User: Which surface of the phosphocarrier protein HPr from Lentisphaera does this 76-residue minibinder cover?

Target: MYTIDATVNNIHGIHCRPSSAIVKGAKSFESSITVNADGQTANLTNILELISLGLPQGASVSISAEGSDEEAAAKKIAELFEEIYDYPDK

Starting binder: SNNFYNNLEALDELERIMDRAFERGDIEAMGEIILEISDAIDAAAGDKDSDLFKRLMRLFRAAEEKLYELMAAAAQ

Backbone model:
């Protein structure tokens, strides 16, 4: 198991568009990936679980991946959590 | 995963599917619809000025609004 921390940088938090990107990113890996925030968890196979965490800008998350590609998976998902999605022309 | 991002008529059908899922309160179906549209957006991103891409972006926003309305209703 590989665990990494991330901070939500997107100004409107992890709403549907970032959540879609994160769940899709998770599908490209063999590893099982879960996210913990403030004692609540979401499995990244389910976009509804992720959206339900209600993560605002500045939220801290812990990303845990377990599998053959666990380090690469956890690092990529952390990158997606920290990405900016809300731009004026998107 | 190549069906509806290839033509505008498939998007009309997807919109009808989305409206029916919303009417029956199907939160799980709405979540899956959002992921399908997201895949289609990524596939169409090579031409962001196309009618297809613009329609997909509008459909995604509608699906998002509907999902949040269903989630809010379920919390009552």
């Amino acid at each position: 198991m590989y665990t990494i921390d991330a901070t939500v940088n997107n100004i409107h938090g992890i709403h549907c568009r970032p959540s879609s990107a994160i769940v899709k990113g998770a599908k490209s890996f063999e590893s099982s990936i879960t996210v913990n925030a403030d004692g609540q968890t979401a499995n990244l196979t389910n976009i509804l679980e992720l959206i339900s965490l209600g993560l605002p800008q500045g939220a801290s998350v812990s990303i845990s991946a377990e599998g053959s590609d666990e380090e690469a998976a956890a690092k990529k998902i952390a990158e997606l959590f920290e990405e900016i999605y809300d731009y004026p022309d998107k | 995963s190549n069906n509806f991002y290839n033509n505008l008529e498939a998007l009309d059908e997807l919109e009808r599917i989305m409206d029916r899922a919303f009417e029956r309160g199907d939160i799980e179906a709405m979540g899956e619809i959002i992921l399908e549209i997201s895949d289609a957006i990524d596939a169409a991103a090579g031409d962001k000025d196309s009618d297809l891409f613009k329609r997909l972006m509008r459909l995604f926003r509608a699906a998002e609004e509907k999902l949040y309305e269903l989630m809010a209703a379920a919390a009552q």

Advisor: It covers two helical stretches of the target, one carrying C16, R17, S20, V23 and K24 and the other I47, L48 and I51, along with H15 in an adjoining loop. The binder meets this mix of greasy and polar side chains with its helices 2 and 3. All structures and binding effects here are computed estimates, untested by experiment.

User: With the starting binder as the template, what happens to binding if we go with G31A, L35F and D42E?

Advisor: Predicted binding gets weaker, so the template stays. In the template's helix 2, G31 grazes target I47 and L48, L35 rests against target S20, V23 and I47, and D42 forms a salt bridge with target K24. Enlarging all three may crowd the interface, but the mutant cannot be placed reliably, so its contacts are unknown.

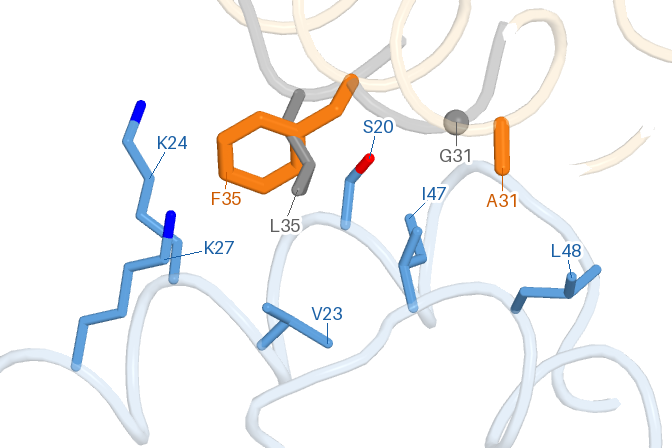
Binder mutations L35F and G31A, with old side chains gray and new ones orange, near target S20, V23, I47 and L48 in blue. Throughout, dashed lines are the polar contacts of just the one model drawn; some don't hold up in repeat predictions, and the text doesn't count them.

User: Is the I27L, F60M, E64N mutant a gain, a loss or neutral for binding?

Advisor: A predicted gain, and it becomes the template. In binder helix 3, E64 hydrogen-bonds to target H15, whereas the shorter, neutral N64 bonds to the backbone of target C16. M60 keeps the phenylalanine's contact with target R17 but leaves C16, and L27 in helix 2 only brushes target L48. Binder S38, M57 and L67 gain contacts with target S20, R17 and C16 respectively, while binder E28 eases off L48 and Y68 off C16. The binder may be seated better, though no single mutation can take the credit.

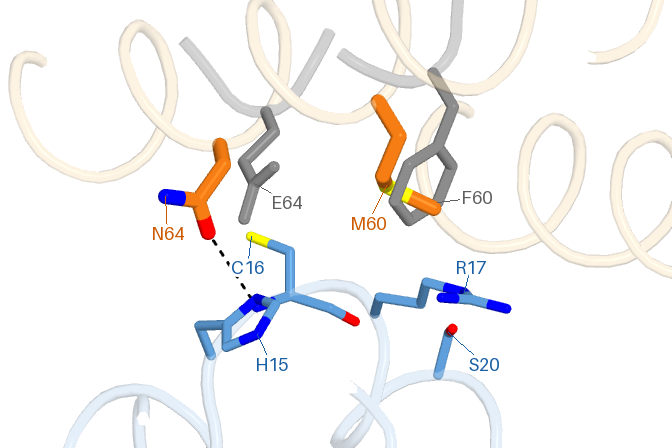
Binder mutations E64N and F60M beside target H15, C16, R17 and S20.

User: What happens to binding in the E28H, L67S mutant?

Advisor: It is predicted to fall sharply, and the template stands. L67 in binder helix 3 nestles against target C16, L48 and I51, while the small, polar serine hardly reaches L48. In helix 2, H28 loses the glutamate's faint touch on target L48. Uncovering that hydrophobic patch plausibly outweighs new packing by binder L27 and I34.

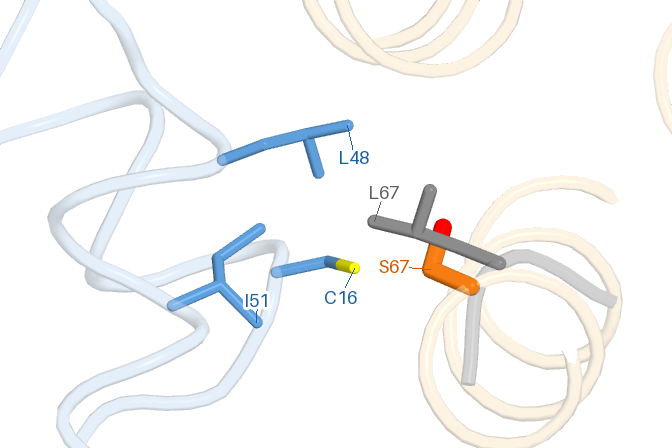
Binder mutation L67S facing target C16, L48 and I51.

User: What do E32Q, I34V and D51P do to the binder's affinity for the target?

Advisor: They raise predicted affinity, and all three carry forward. V34 in binder helix 2 lies against target C16 as the larger isoleucine does. Binder positions 32 and 51 make no lasting target contact before or after, and binder S38 loses its hydrogen bond to target S20. The contacts do not explain this gain.

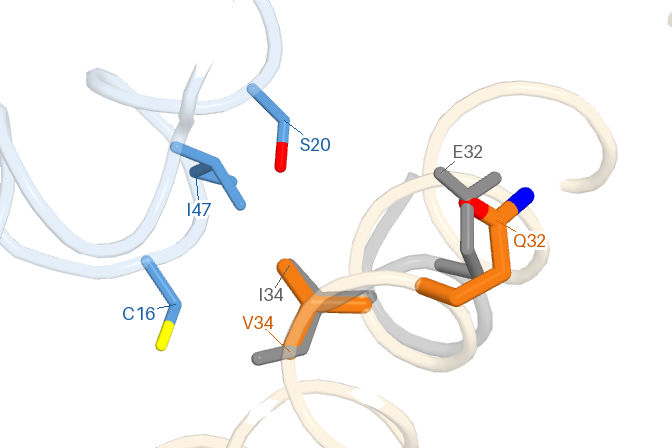
Binder mutations I34V and E32Q with target C16, S20 and I47.

User: In which direction do M60K and Y68R push binding?

Advisor: Steeply downward in the prediction, so neither is kept. In the template's helix 3, M60 leans on target R17, and Y68 covers target H15 and I51. The mutant has no dependable modelled placement. A lysine could be repelled by R17, and arginine may be a poor substitute for an aromatic ring against I51.

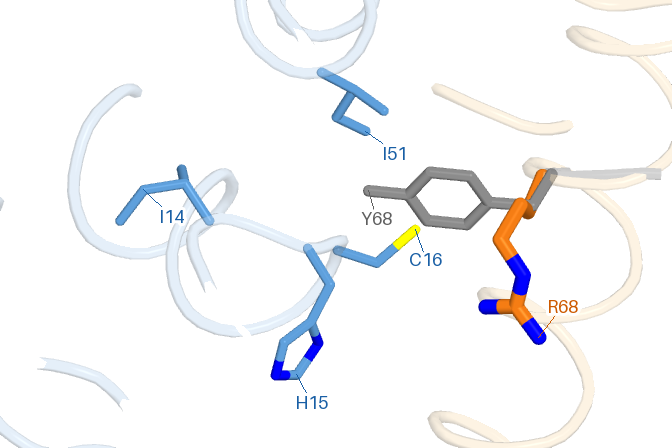
Binder mutation Y68R, laid onto the template's pose, near target I14, H15, C16 and I51.

User: What happens to binding if we go with E23A, F53Y and E65D?

Advisor: It is predicted to improve, making this the new template. Y53 in binder helix 3 just reaches target R17, where phenylalanine has no stable contact, and binder S38 regains its hydrogen bond to target S20. Binder positions 23 and 65 remain off the interface. These small shifts leave the cause uncertain.

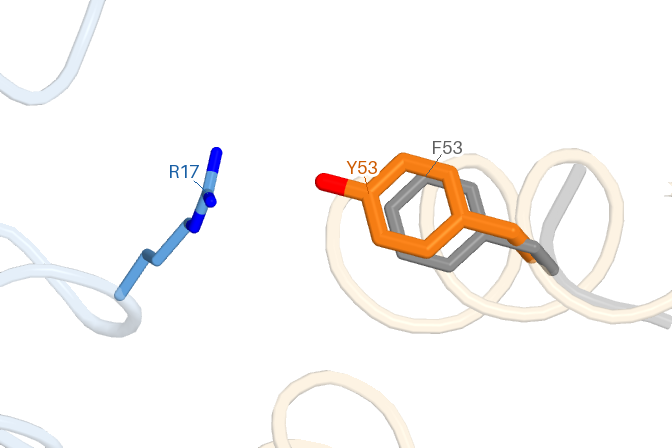
Binder mutation F53Y near target R17.

User: Would you label the M18I, A29T mutant a gain, a loss or neutral?

Advisor: Neutral for predicted binding, so the template is unchanged. Neither binder position 18 in helix 1 nor 29 in helix 2 engages the target, before or after. The bond from binder S38 to target S20 disappears again, which suggests it is not decisive alone.

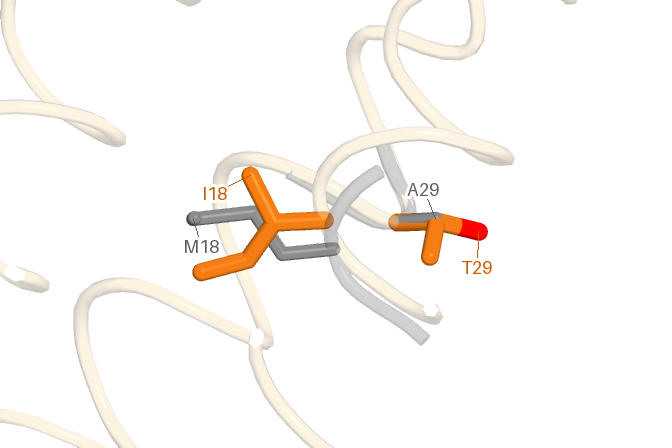
Binder mutations M18I and A29T, with no target residue close enough to draw.

User: What happens to binding in the V34I, D42G, Y53N mutant?

Advisor: Computed binding drops a long way, and the mutant is set aside. G42 removes a salt bridge from binder helix 2 to target K24, and N53 gives up the light touch on target R17. I34 keeps the valine's contact with target C16 but not I47, although binder L67 picks up target I51. The missing charge pair is a plausible cause, and glycine also tends to loosen helices.

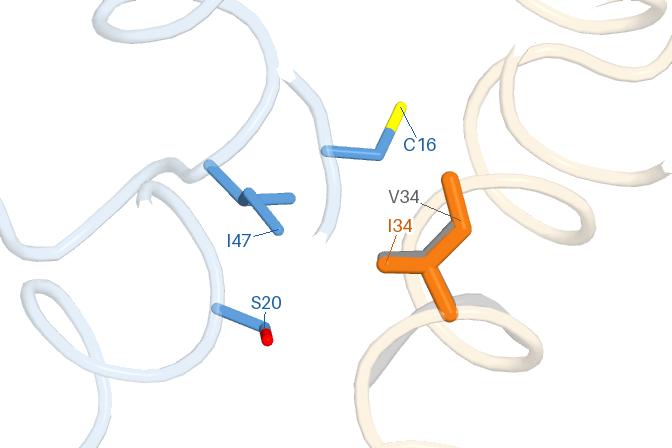
Binder mutation V34I beside target C16, S20 and I47.

User: What do L35V, S38N and D39Y do to affinity?

Advisor: They lower predicted affinity, so the template holds. All lie in binder helix 2. The shorter V35 retains target I47 but no longer reaches S20 or V23. N38 still hydrogen-bonds to target S20, while Y39 merely rests against target K24 in place of a salt bridge. Binder M57 also leaves target R17. Reduced hydrophobic reach and lost charge pairing may both contribute.

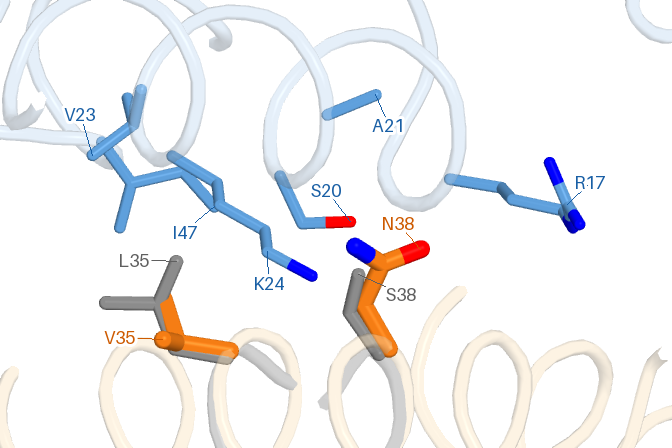
Binder mutations S38N and L35V with target S20, V23, K24 and I47.

User: In which direction do L56A and R61D push binding?

Advisor: Upward, by prediction, and this mutant becomes the template. Both positions are in binder helix 3, and neither holds a target contact before or after, so the contacts offer no explanation. Trading a positive charge for a negative one might suit a site bearing R17 and K24, but that is conjecture.

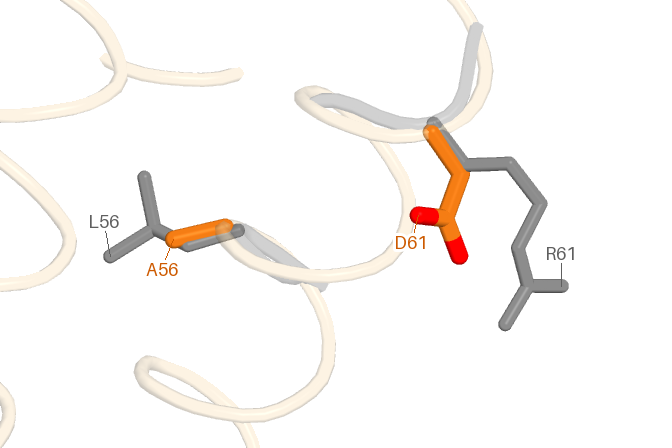
Binder mutations L56A and R61D, with no target residue near enough to show.

User: Is the N64S, L67Y, Y68F mutant a gain, a loss or neutral?

Advisor: A large predicted loss, and it is not kept. In binder helix 3, S64 bonds to target H15 instead of the C16 backbone. The bulkier Y67 moves from target C16 and L48 to I51 and S52. F68 keeps target H15 but loses I51, which binder M71 also leaves. Together the mutations seem to disturb how this helix fits around C16.

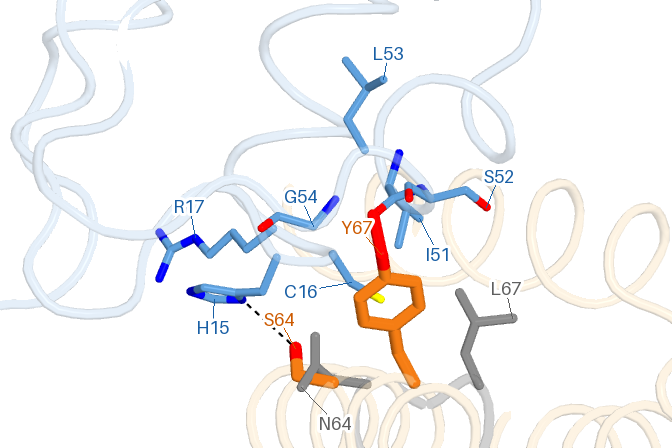
Binder mutations L67Y and N64S among target H15, C16, I51 and S52.

User: What happens to binding in the D39E, Y68T, M71L mutant?

Advisor: It is expected to go down, leaving the template in place. Binder E39 preserves the salt bridge to target K24. However, T68 loses the ring's contacts with target H15 and I51, and L71 only skims target I51 and S52, where methionine sits snugly. Binder L35 and S38 also shed contacts. Thinner packing along helix 3 is a reasonable explanation.

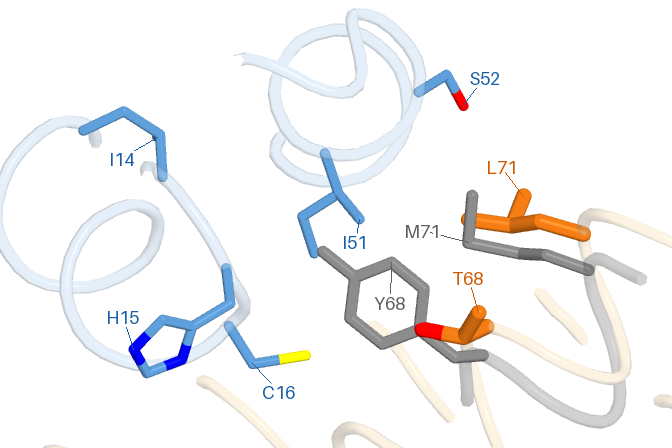
Binder mutations Y68T and M71L near target H15, I51 and S52.

User: What do L35Q, N64Q and M71I do to affinity?

Advisor: They lower modelled affinity, and none carries forward. The polar Q35 hydrogen-bonds to target K27 and keeps I47, but abandons S20, V23 and K24. Q64 retains the bond to the target C16 backbone and adds one to H15, while I71 scarcely meets target I51 and S52. Binder V34 and S38 lose contacts too. The new hydrogen bonds apparently cannot repay the lost packing.

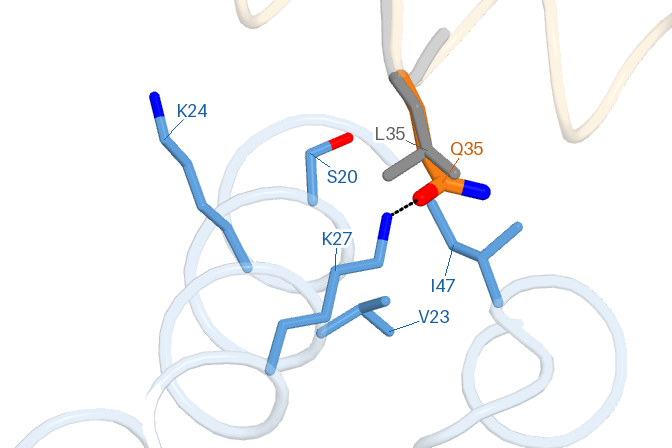
Binder mutation L35Q with target S20, V23, K24, K27 and I47.

User: In which direction do V34I, S38T and Y68Q push binding?

Advisor: Far downward in the prediction, so the template remains. Binder I34 touches target C16 and I47 just as valine does. T38 keeps the hydrogen bond to target S20 but loses the serine's bonds to K24, perhaps because of its added methyl group. Q68 leaves target H15 and only grazes I51. Either the lost bonds or the lost ring could be responsible.

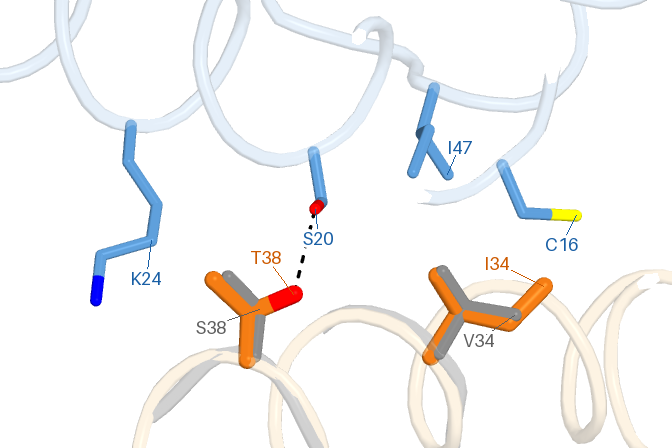
Binder mutations S38T and V34I beside target C16, S20, K24 and I47.

User: What happens to binding if we go with L27M, N64H and L67F?

Advisor: Predicted binding gets much weaker, and the mutant is dropped. Binder M27 sits more firmly on target L48, and F67 adds target I51 to the leucine's C16 and L48. H64 lies against target H15 and C16 but lacks the asparagine's bond to the C16 backbone. That missing bond, or strain from two rings, may outweigh the extra packing.

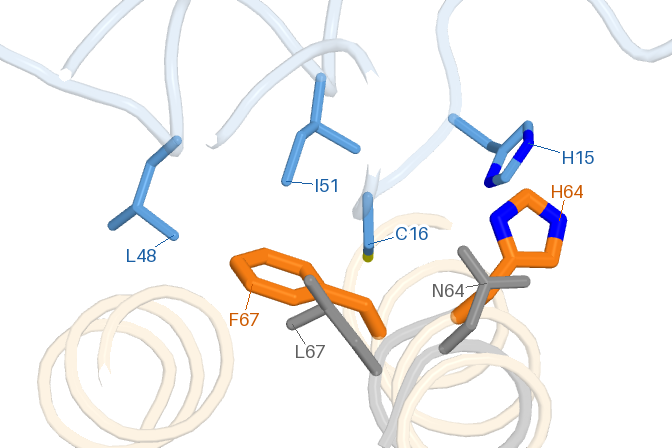
Binder mutations L67F and N64H against target H15, C16, L48 and I51.

User: How would you label the L35H, S38G, D39E mutant: gain, loss or neutral?

Advisor: A predicted loss, so the template stays. Binder H35 turns to hydrogen-bond with target K27, leaving the leucine's place on S20, V23, K24 and I47. G38 forfeits the hydrogen bonds to target S20 and K24. E39 keeps its salt bridge and binder L67 gains target I51, so positions 35 and 38 are the likelier causes.

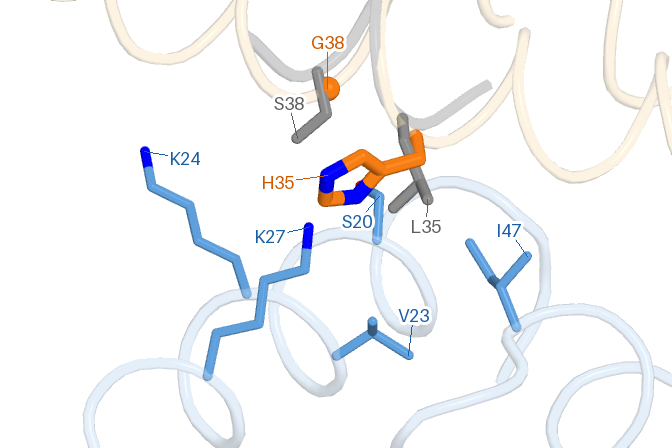
Binder mutations L35H and S38G near target S20, V23, K24, K27 and I47.

User: Which design comes out best overall?

Advisor: The template reached with L56A and R61D, which also carries E23A, I27L, E32Q, I34V, D51P, F53Y, F60M, E64N and E65D. It is predicted to bind far better than the start, and its interface is modelled with confidence.

Final binder: SNNFYNNLEALDELERIMDRAFARGDLEAMGQIVLEISDAIDAAAGDKDSPLYKRAMRLMDAANDKLYELMAAAAQ

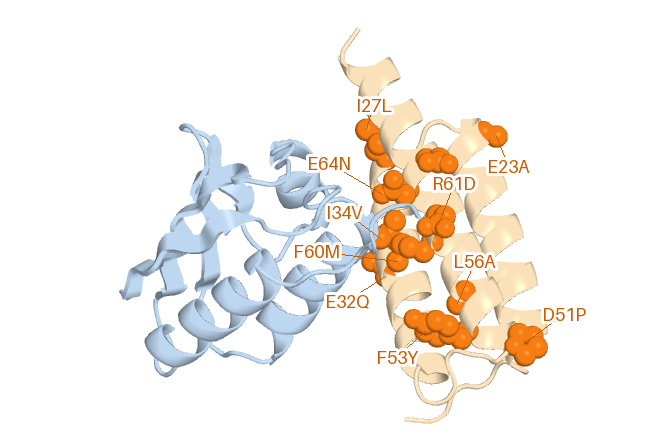
The whole final complex, with the target pale blue, the binder pale orange and side chains that differ from the start as orange spheres.

User: What does this target want from a binder?

Advisor: On binder helix 2, the predictions favor aliphatic V34 over target C16 and I47, and L35 spanning target V23 and I47. Beside them, the small S38 hydrogen-bonds to target S20 and K24, and the acidic D39 and D42 both pair with that lysine.

On binder helix 3, they favor flexible M57 and M60 against target R17, and the short amide of N64 bonded to the target C16 backbone. Hydrophobic cover comes from L67 on target C16 and L48, the Y68 ring on target H15 and I51, and M71 on target I51 and S52.

Because the mutations come in groups, each preference is an inference, and some gains arise without any clear change in contacts. Within those limits, the predictions argue against shorter, polar or aromatic replacements for binder L35, replacing S38 or Y68, removing the acids at 39 and 42, lysine at 60, serine or a ring at 67, and branched side chains at 71.